# Mutating a minibinder against a DUF1877 family protein

The target was a DUF1877 family protein from Rhodocyclaceae.

Target sequence: MEFMTCIVSADEDEYSDLAASASPLHEWSGIESPGLDTARLAALHSLLTGDPLHVAMDYCEPVCVVEGDNETLILRIDTSLADALVELDEEALETVAAELAATEAFEGNENGEEGVFELLTALAELAQLAESQGQLLFVWIRIVQD

Starting binder sequence: QKIYIYEENPEKFIEAMKRILERVLKKNGLEEIFNLLKKKDKKEFKGYAAFILNELKVLTRDKKKVEKIYEALKAAQ

Predicted structure:
Amino acid sequence: MEFMTCIVSADEDEYSDLAASASPLHEWSGIESPGLDTARLAALHSLLTGDPLHVAMDYCEPVCVVEGDNETLILRIDTSLADALVELDEEALETVAAELAATEAFEGNENGEEGVFELLTALAELAQLAESQGQLLFVWIRIVQD
Amino acid sequence: QKIYIYEENPEKFIEAMKRILERVLKKNGLEEIFNLLKKKDKKEFKGYAAFILNELKVLTRDKKKVEKIYEALKAAQ
């Protein structure tokens, strides 16, 4: 059983269309996010806001689920994380990437600090795009059976 | 296939999530986590369910993370 994930920029009223899509990155701006599982997103959130990790369930809110042939979950990323990402300049991205790479959530990361920096930069750029268009960030998770 | 939107019908959304999670967690040897999760109120269930589904690939390989989630669910009772 595998999971396909991406993070996309979309309007609030688009998340049911997003849930129905087999290929969101063809229609919405976004990034593939296999390196940004929930533990890594929670570590990032905690670094940026100071919140404890046990509040991780509060910053990614499930809003839509597709049951059946194409089981899919849509999470809305809280604006507190999106806003924090928008505020990161290049120096902050380097610092946060170094700190994030040292966390337990990134243990075993093959690409090291450079890979974390690239991922964080892509996510921050997506957050900036979303803000500029008055949009939100969503996580799209597809459950792939056998 | 059916689409469930939490704001439109929270009860049906939670029921659909429970069906999916029961199947997925049972297939991956994590039924004990589902048994604790199904006892949570609607709000807590929704938050933990999304977290666990997004983490599932890691949870099947990392017993320390499974234990951390189990203890967190147990402590919240």

Every structure and binding outcome described here was computed, not measured.

## K46R, L53A and E55A

The starting binder was the first reference. Its helix 3 residues Lys46, Leu53 and Glu55 became arginine, alanine and alanine. Lys46 had paired with target Glu61, Leu53 had grazed target Phe3, and Glu55 had sat near the like-charged target Asp37.

Against the target, these mutations made for an essentially unchanged binder in the prediction, so none was kept. Arg46 retained the salt bridge and hydrogen-bonded to the target's Pro62 backbone. Ala55 shed the repulsion but also a hydrogen bond to target Ala39, so gains and losses may have cancelled.

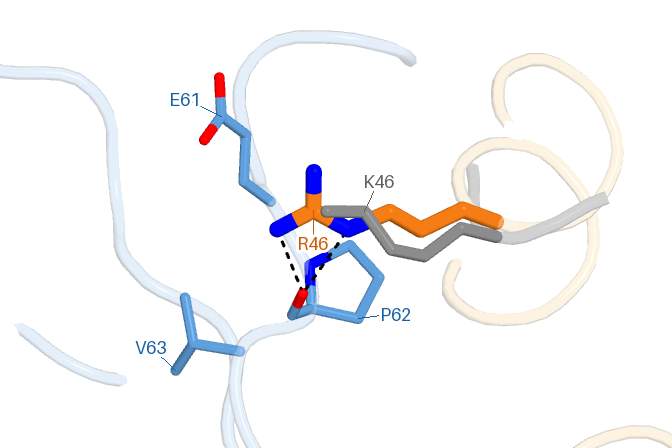
K46R beside target Glu61 and Pro62, with the old side chain gray, the new one orange and target residues blue. These views use one predicted model apiece and draw its polar contacts as dashes; the description keeps to bonds found in a majority of the models.

## F51Y and A72M

F51Y added a hydroxyl to a ring resting on target Thr38, and A72M lengthened a helix 4 residue with no steady contact.

The predicted interaction was largely undisturbed, and the reference stayed. Both new side chains reached target Met57, and Tyr51 also met target Ala39, but the extra packing brought no evident benefit.

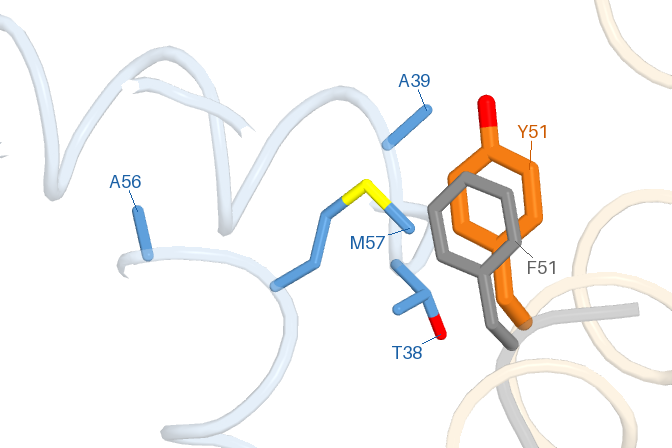
F51Y with target Thr38, Ala39 and Met57.

## N54L and K65R

N54L replaced an amide that hydrogen-bonded to target Thr38 and lay against Ile141. K65R altered a helix 4 residue that brushed target Ala105.

With both in place, the binder appeared to match the reference in predicted binding, and neither was kept. Leu54 traded the hydrogen bond for packing on target Leu75, perhaps an even exchange. Arg65 bonded to the target's Ala105 backbone but approached its like-charged Arg40.

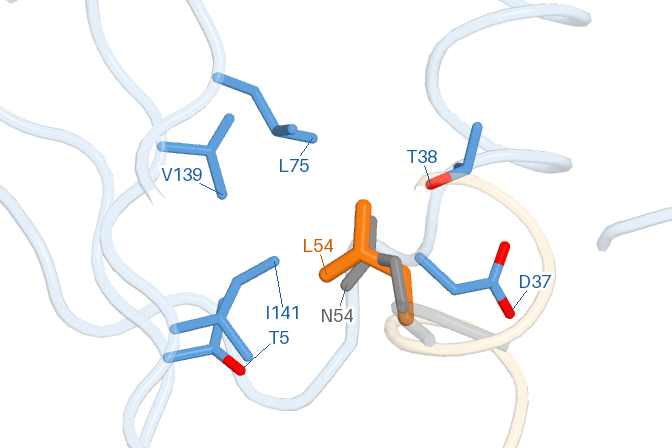
N54L among target Thr38, Leu75 and Ile141.

## K46R, E55Q and L56M

K46R revisited the partner of target Glu61, E55Q neutralized the acid near target Asp37, and L56M changed the residue lying on target Phe3.

This mutant was flagged as probably tighter in the prediction and became the reference. Arg46 again bonded to the target's Pro62 backbone, Gln55 packed on target Asp37 and Ala39, and Met56 stayed on Phe3. Removing the charge while keeping a sizeable side chain may have helped, though no mutation was isolated.

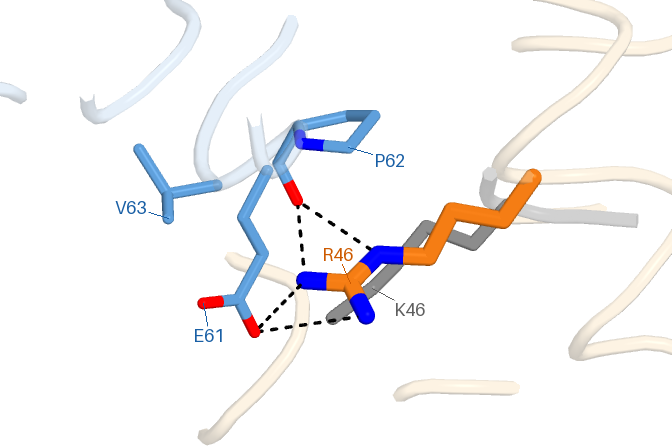
K46R next to target Glu61, Pro62 and Val63.

## R19L, R23L and N28I

R19L, R23L and N28I made helix 1 more hydrophobic. Arg19 and Arg23 had formed salt bridges with target Glu67 and Glu71, while Asn28 had skimmed target Met1.

The mutations made for a far worse predicted binder and were dropped. No reliable binding arrangement emerged, so the new contacts were unknown. Removing both countercharges from this acidic patch was a plausible cause.

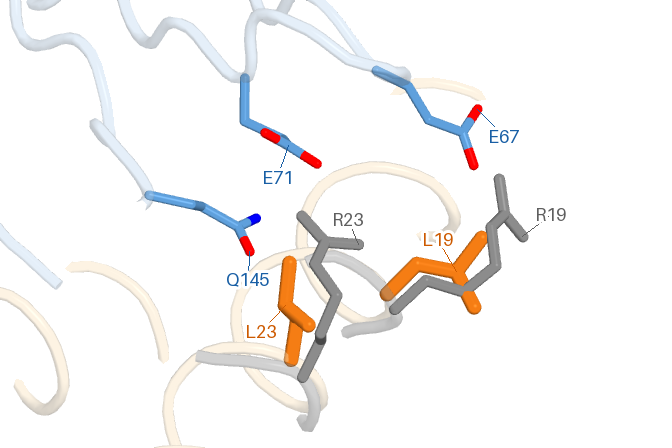
R19L and R23L with target Glu67 and Glu71.

## R46K, A50E, F51D and N54R

R46K, A50E, F51D and N54R lined helix 3 with charges. Arg46 had engaged target Glu61, Ala50 target Pro62, Phe51 target Thr38, Ala39 and Met57, and Asn54 target Asp37, Thr38 and Ile141.

The modelled interaction was undermined, and the reference stood. Glu50 and Arg54 found hydrogen bonds, but Lys46 lost the salt bridge and Asp51 exchanged aromatic packing for repulsion from target Asp37. Those losses probably outweighed the gains.

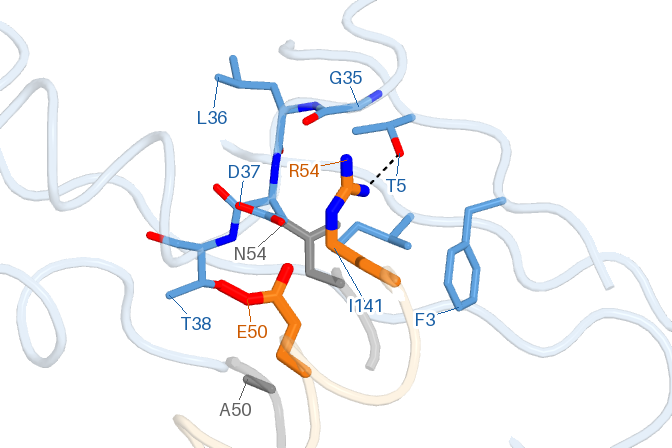
N54R and A50E near target Phe3, Thr5, Asp37 and Thr38.

## K2R, I20P and K68M

K2R altered a strand residue backbone-paired with target Glu67. I20P replaced a helix 1 residue lying on target Glu67 and Glu71, and K68M removed the partner of target Glu104.

The mutant was predicted to underperform the reference badly and was discarded. Arg2 kept the pairing, but Pro20 touched only Glu71 and Met68 made no lasting contact. Proline, lacking a backbone NH, may also have destabilized the helix.

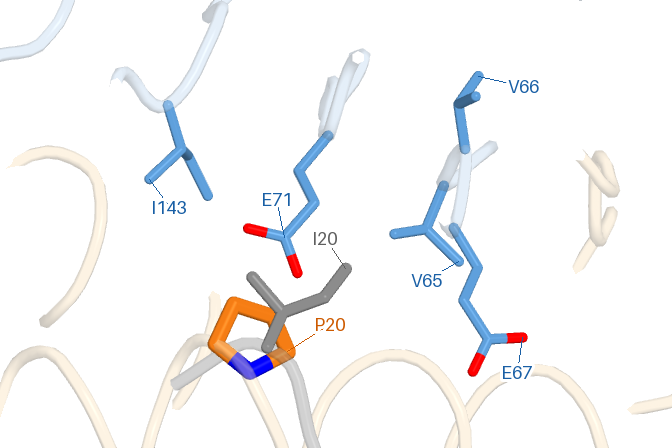
I20P facing target Val65, Glu67 and Glu71.

## K42A and K57I

K42A and K57I removed helix 3 lysines. Lys42 had no steady contact, and Lys57 only grazed target Phe3.

The prediction flagged this pair as probably looser than the reference, which stayed. Ile57 packed on Phe3, but binder Arg46, Phe51 and Gln55 each lost contacts. The cause was unclear, although less positive charge might suit this acidic target poorly.

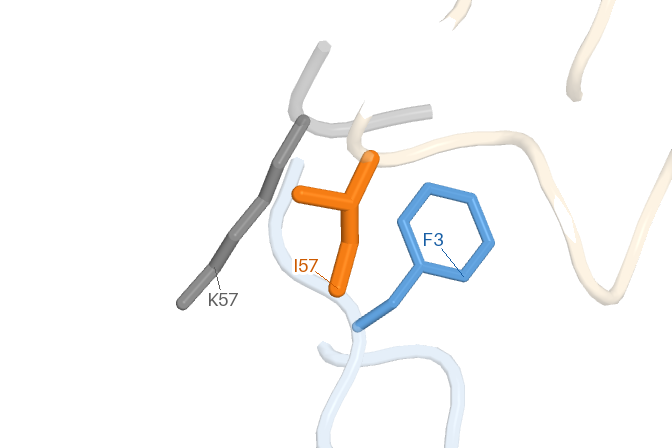
K57I beside target Phe3.

## A16G, N54R and Q55E

A16G trimmed a helix 1 residue that brushed target Val65 and Glu67. N54R and Q55E put charges in place of amides that both touched target Asp37.

These mutations made for a worse binder in the prediction and were not kept. Arg54 and Glu55 both hydrogen-bonded to target Thr38, but Glu55 restored the repulsion from Asp37. Glycine may also have loosened helix 1, where Met17 lost target Leu73.

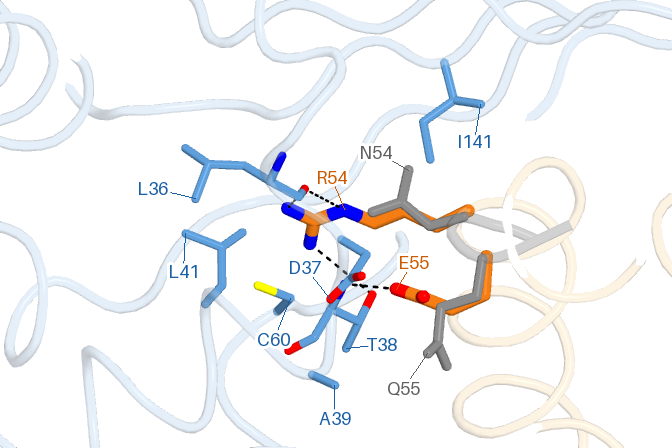
N54R and Q55E around target Asp37, Thr38 and Ile141.

## Y6K, A16G and M17F

Y6K replaced a ring lying on target Val63, A16G again removed a methyl near target Val65, and M17F enlarged a residue touching target Val65 and Leu73.

The computed interaction was severely undermined, so the reference remained. Lys6 paired with target Glu61 and neared the like-charged target Arg76, while binder Arg46 lost its own bridge to Glu61. Competition for that acid may have hurt, as may the glycine or Phe17's loss of Val65.

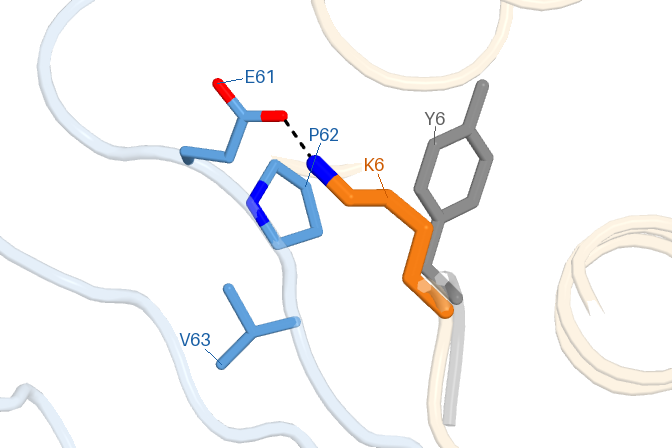
Y6K near target Glu61 and Val63.

## N54D and V58I

N54D charged the residue touching target Asp37, Thr38 and Ile141, and V58I enlarged one that skimmed Asp37.

With these in place, the binder was predicted to outbind the reference and replaced it. Asp54 hydrogen-bonded to both the side chain and backbone of Thr38, and binder Gln55 gained a bond to Asp37, while Ile58 remained marginal. This network apparently outweighed the like charges of Asp54 and Asp37.

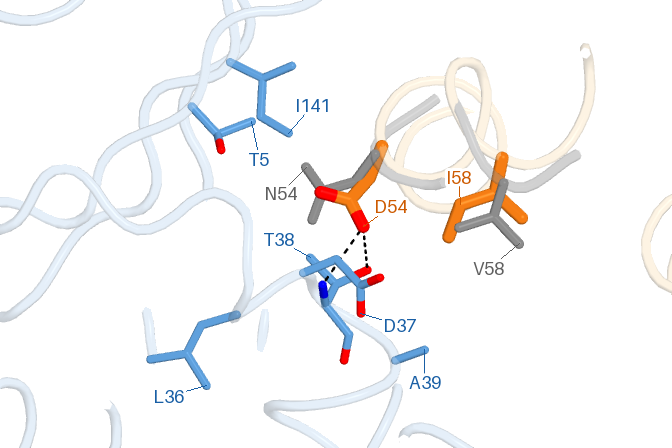
N54D and V58I near target Asp37, Thr38 and Ile141.

## Q1H, I3Q, E7Q and Q55W

Q1H and Q55W replaced hydrogen-bond partners of target Asn70 and Asp37, respectively. I3Q changed a strand residue lightly touching target Val66, and E7Q neutralized the partner of target Arg76.

The mutant was flagged as much looser in the prediction and set aside. The binder shifted, Gln7 lost the salt bridge, Trp55 found no steady contact, and binder Arg46 lost its bridge to target Glu61. New bonds from Gln3 to target Ser16 apparently could not compensate.

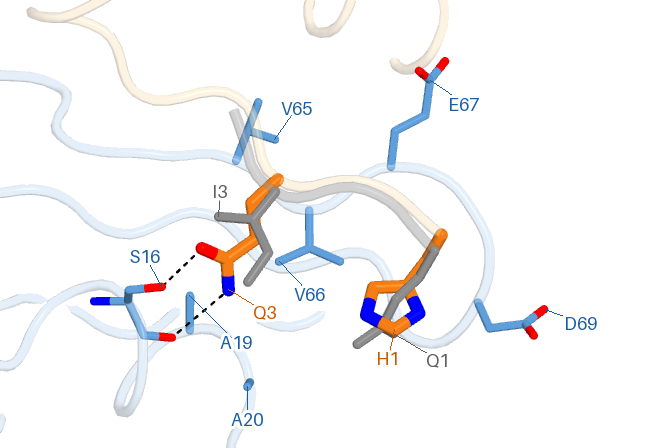
I3Q and Q1H along target Ser16, Val66 and Asp69.

## I3T, F13M, M17L and I20T

I3T, F13M, M17L and I20T changed hydrophobic residues along the target's strand. Ile3 had brushed target Val66, Phe13 covered target Pro62 through Val65, Met17 met target Val65 and Leu73, and Ile20 lay on target Glu67 and Glu71.

The set made for a worse predicted binder and was dropped. Thr3 packed on Val66, and Met13 and Leu17 kept their predecessors' partners, but Thr20 made only glancing contact. Thinner hydrophobic cover was a likely cost.

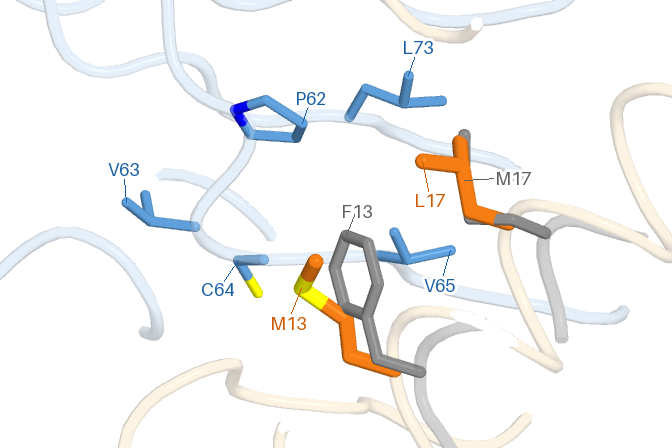
F13M and M17L over target Pro62, Val65 and Leu73.

## F51Y and D54N

F51Y added a hydroxyl to the ring on target Ala39 and Met57, and D54N reverted the acid bonded to target Thr38.

The predicted interaction was weakened, and the reference held. Tyr51 kept its packing and added Thr38, but Asn54 lost the hydrogen bonds, and binder Gln55 lost its bond to target Asp37. Since F51Y had appeared in a neutral mutant, D54N was the likelier cause.

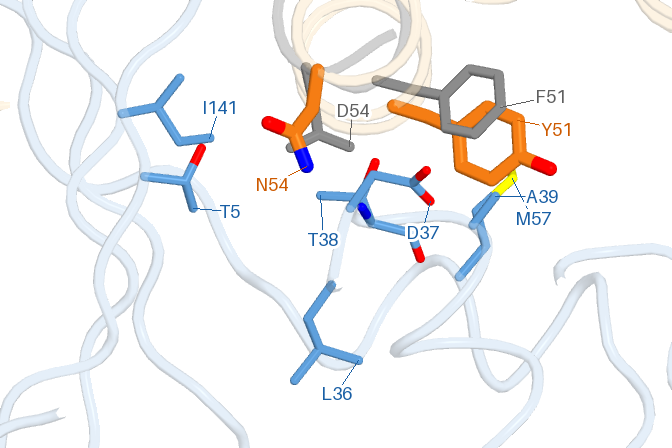
D54N and F51Y with target Asp37, Thr38 and Met57.

## R23Y, V24S and F51M

R23Y replaced the partner of target Glu71, V24S made a residue on target Met1 and Phe3 polar, and F51M removed the ring on target Ala39 and Met57.

The mutant appeared to underperform the reference in the prediction and was not kept. Tyr23 and Ser24 reached target Gln145, but the salt bridge disappeared, Ser24 left Phe3 and Met51 left Ala39. Reduced nonpolar packing probably contributed.

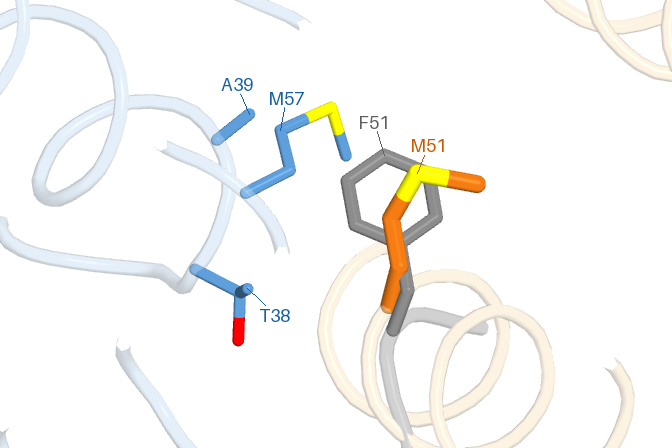
F51M near target Thr38, Ala39 and Met57.

## Y4F, F13T, R46H and K68D

Y4F and F13T altered residues on target Val65, with Phe13 also covering target Pro62 through Cys64. R46H replaced the partner of target Glu61, and K68D reversed a charge near target Glu104.

The prediction flagged this mutant as far looser, leaving the reference in place. Phe4 kept its backbone pairing, but Thr13 reached only Val65, His46 only Pro62, and Asp68 nothing steadily. Losing both a broad aromatic contact and a salt bridge probably explained much of the drop.

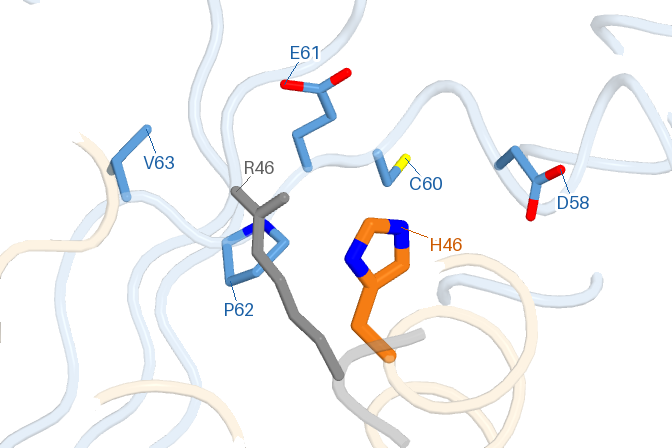
R46H beside target Glu61 and Pro62.

## I20V and R46H

I20V shortened the residue on target Glu67 and Glu71, and R46H again replaced the partner of target Glu61.

The pair made for a worse binder in the model and was discarded. Val20 kept its partners, and His46 still packed on Glu61 and bonded to the target's Pro62 backbone. The missing salt bridge was the clearest suspect, since histidine is short and mostly uncharged.

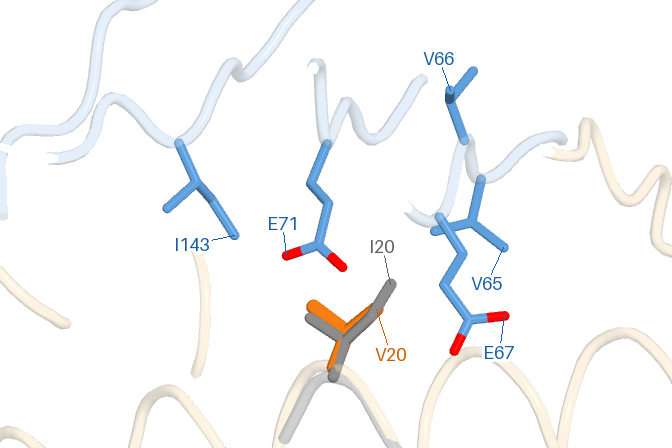
I20V against target Glu67 and Glu71.

## Y6F, M17L, R23Y and G47I

Y6F removed a hydroxyl from the ring on target Val63, M17L changed the residue on target Val65 and Leu73, and R23Y replaced the partner of target Glu71. G47I added a side chain where helix 3 had no steady contact.

The predicted interaction was reinforced, and this mutant became the reference. Phe6 held its contacts and Leu17 lost its own, while Tyr23 packed on target Met1 and Ile47 on target Met57. Covering these methionines may have outweighed the lost salt bridge. M17L and R23Y had each appeared in weaker mutants, so context probably mattered.

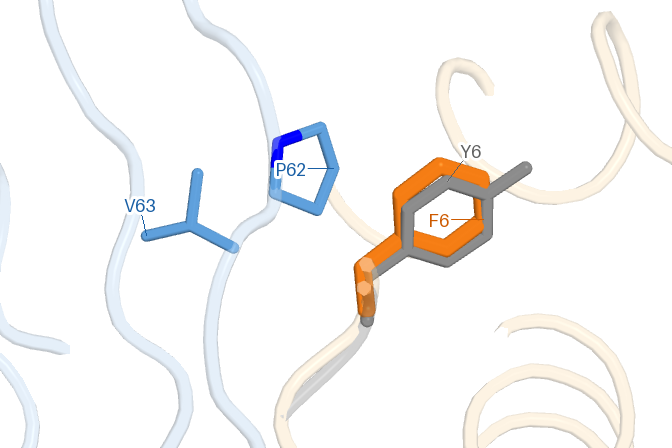
Y6F beside target Pro62 and Val63.

## I3W and T60F

I3W and T60F introduced large aromatics. Ile3 had lightly touched target Ser16 and Val66, and Thr60 had grazed target Phe3.

With both in place, the binder was predicted to fall far short of the reference, and they were dropped. Trp3 packed on target Ser16, Ala20 and Val66, while Phe60 made no lasting contact. The contacts did not explain so large a loss.

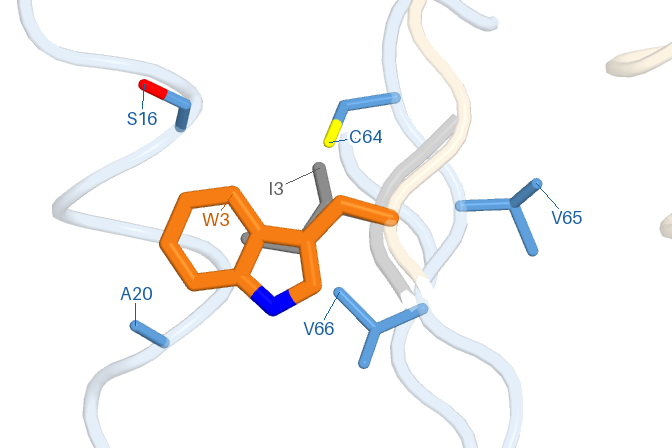
I3W among target Ser16, Ala20 and Val66.

## The final design and what the target wants

The best design carried Y6F, M17L, R23Y, K46R, G47I, N54D, E55Q, L56M and V58I. It was predicted to bind far better than the start, with a confidently modelled interface.

Final binder sequence: QKIYIFEENPEKFIEALKRILEYVLKKNGLEEIFNLLKKKDKKEFRIYAAFILDQMKILTRDKKKVEKIYEALKAAQ

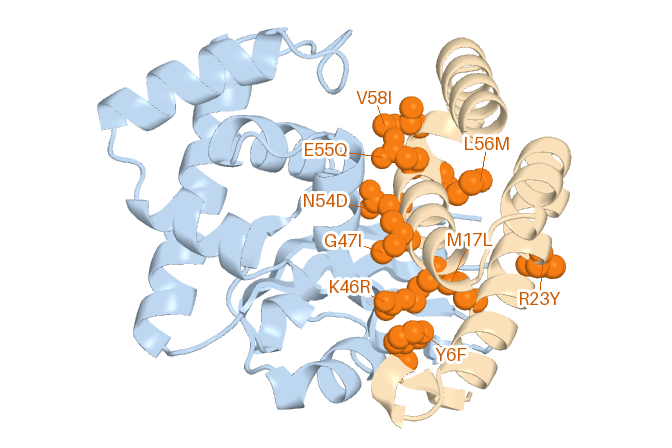
The final complex, with the target pale blue, the binder pale orange and side chains that differ from the start as orange spheres.

The predictions favored backbone pairing of binder residues 2, 4 and 6 with target Glu67, Val65 and Val63, covered by aromatics at binder positions 4, 6 and 13 and by Ile20. They also favored hydrophobic side chains at binder positions 23, 24 and 56 around target Met1 and Phe3, and at 47 and 51 against target Met57.

Among polar contacts, the preferred designs paired binder Arg46 with target Glu61, Arg19 with Glu67, Glu7 with Arg76, and Lys68 with Glu104 and Glu107. Binder Asp54, bonded to target Thr38, suited a neutral Gln55 facing target Asp37.

Mutants fared worse in the predictions with proline or glycine introduced into helix 1, smaller residues at binder positions 13 or 20, histidine at 46, arginine at 54, acids at 51 or 55, or tryptophan at 3 or 55. Because mutations always came in groups, these preferences were inferences about combinations.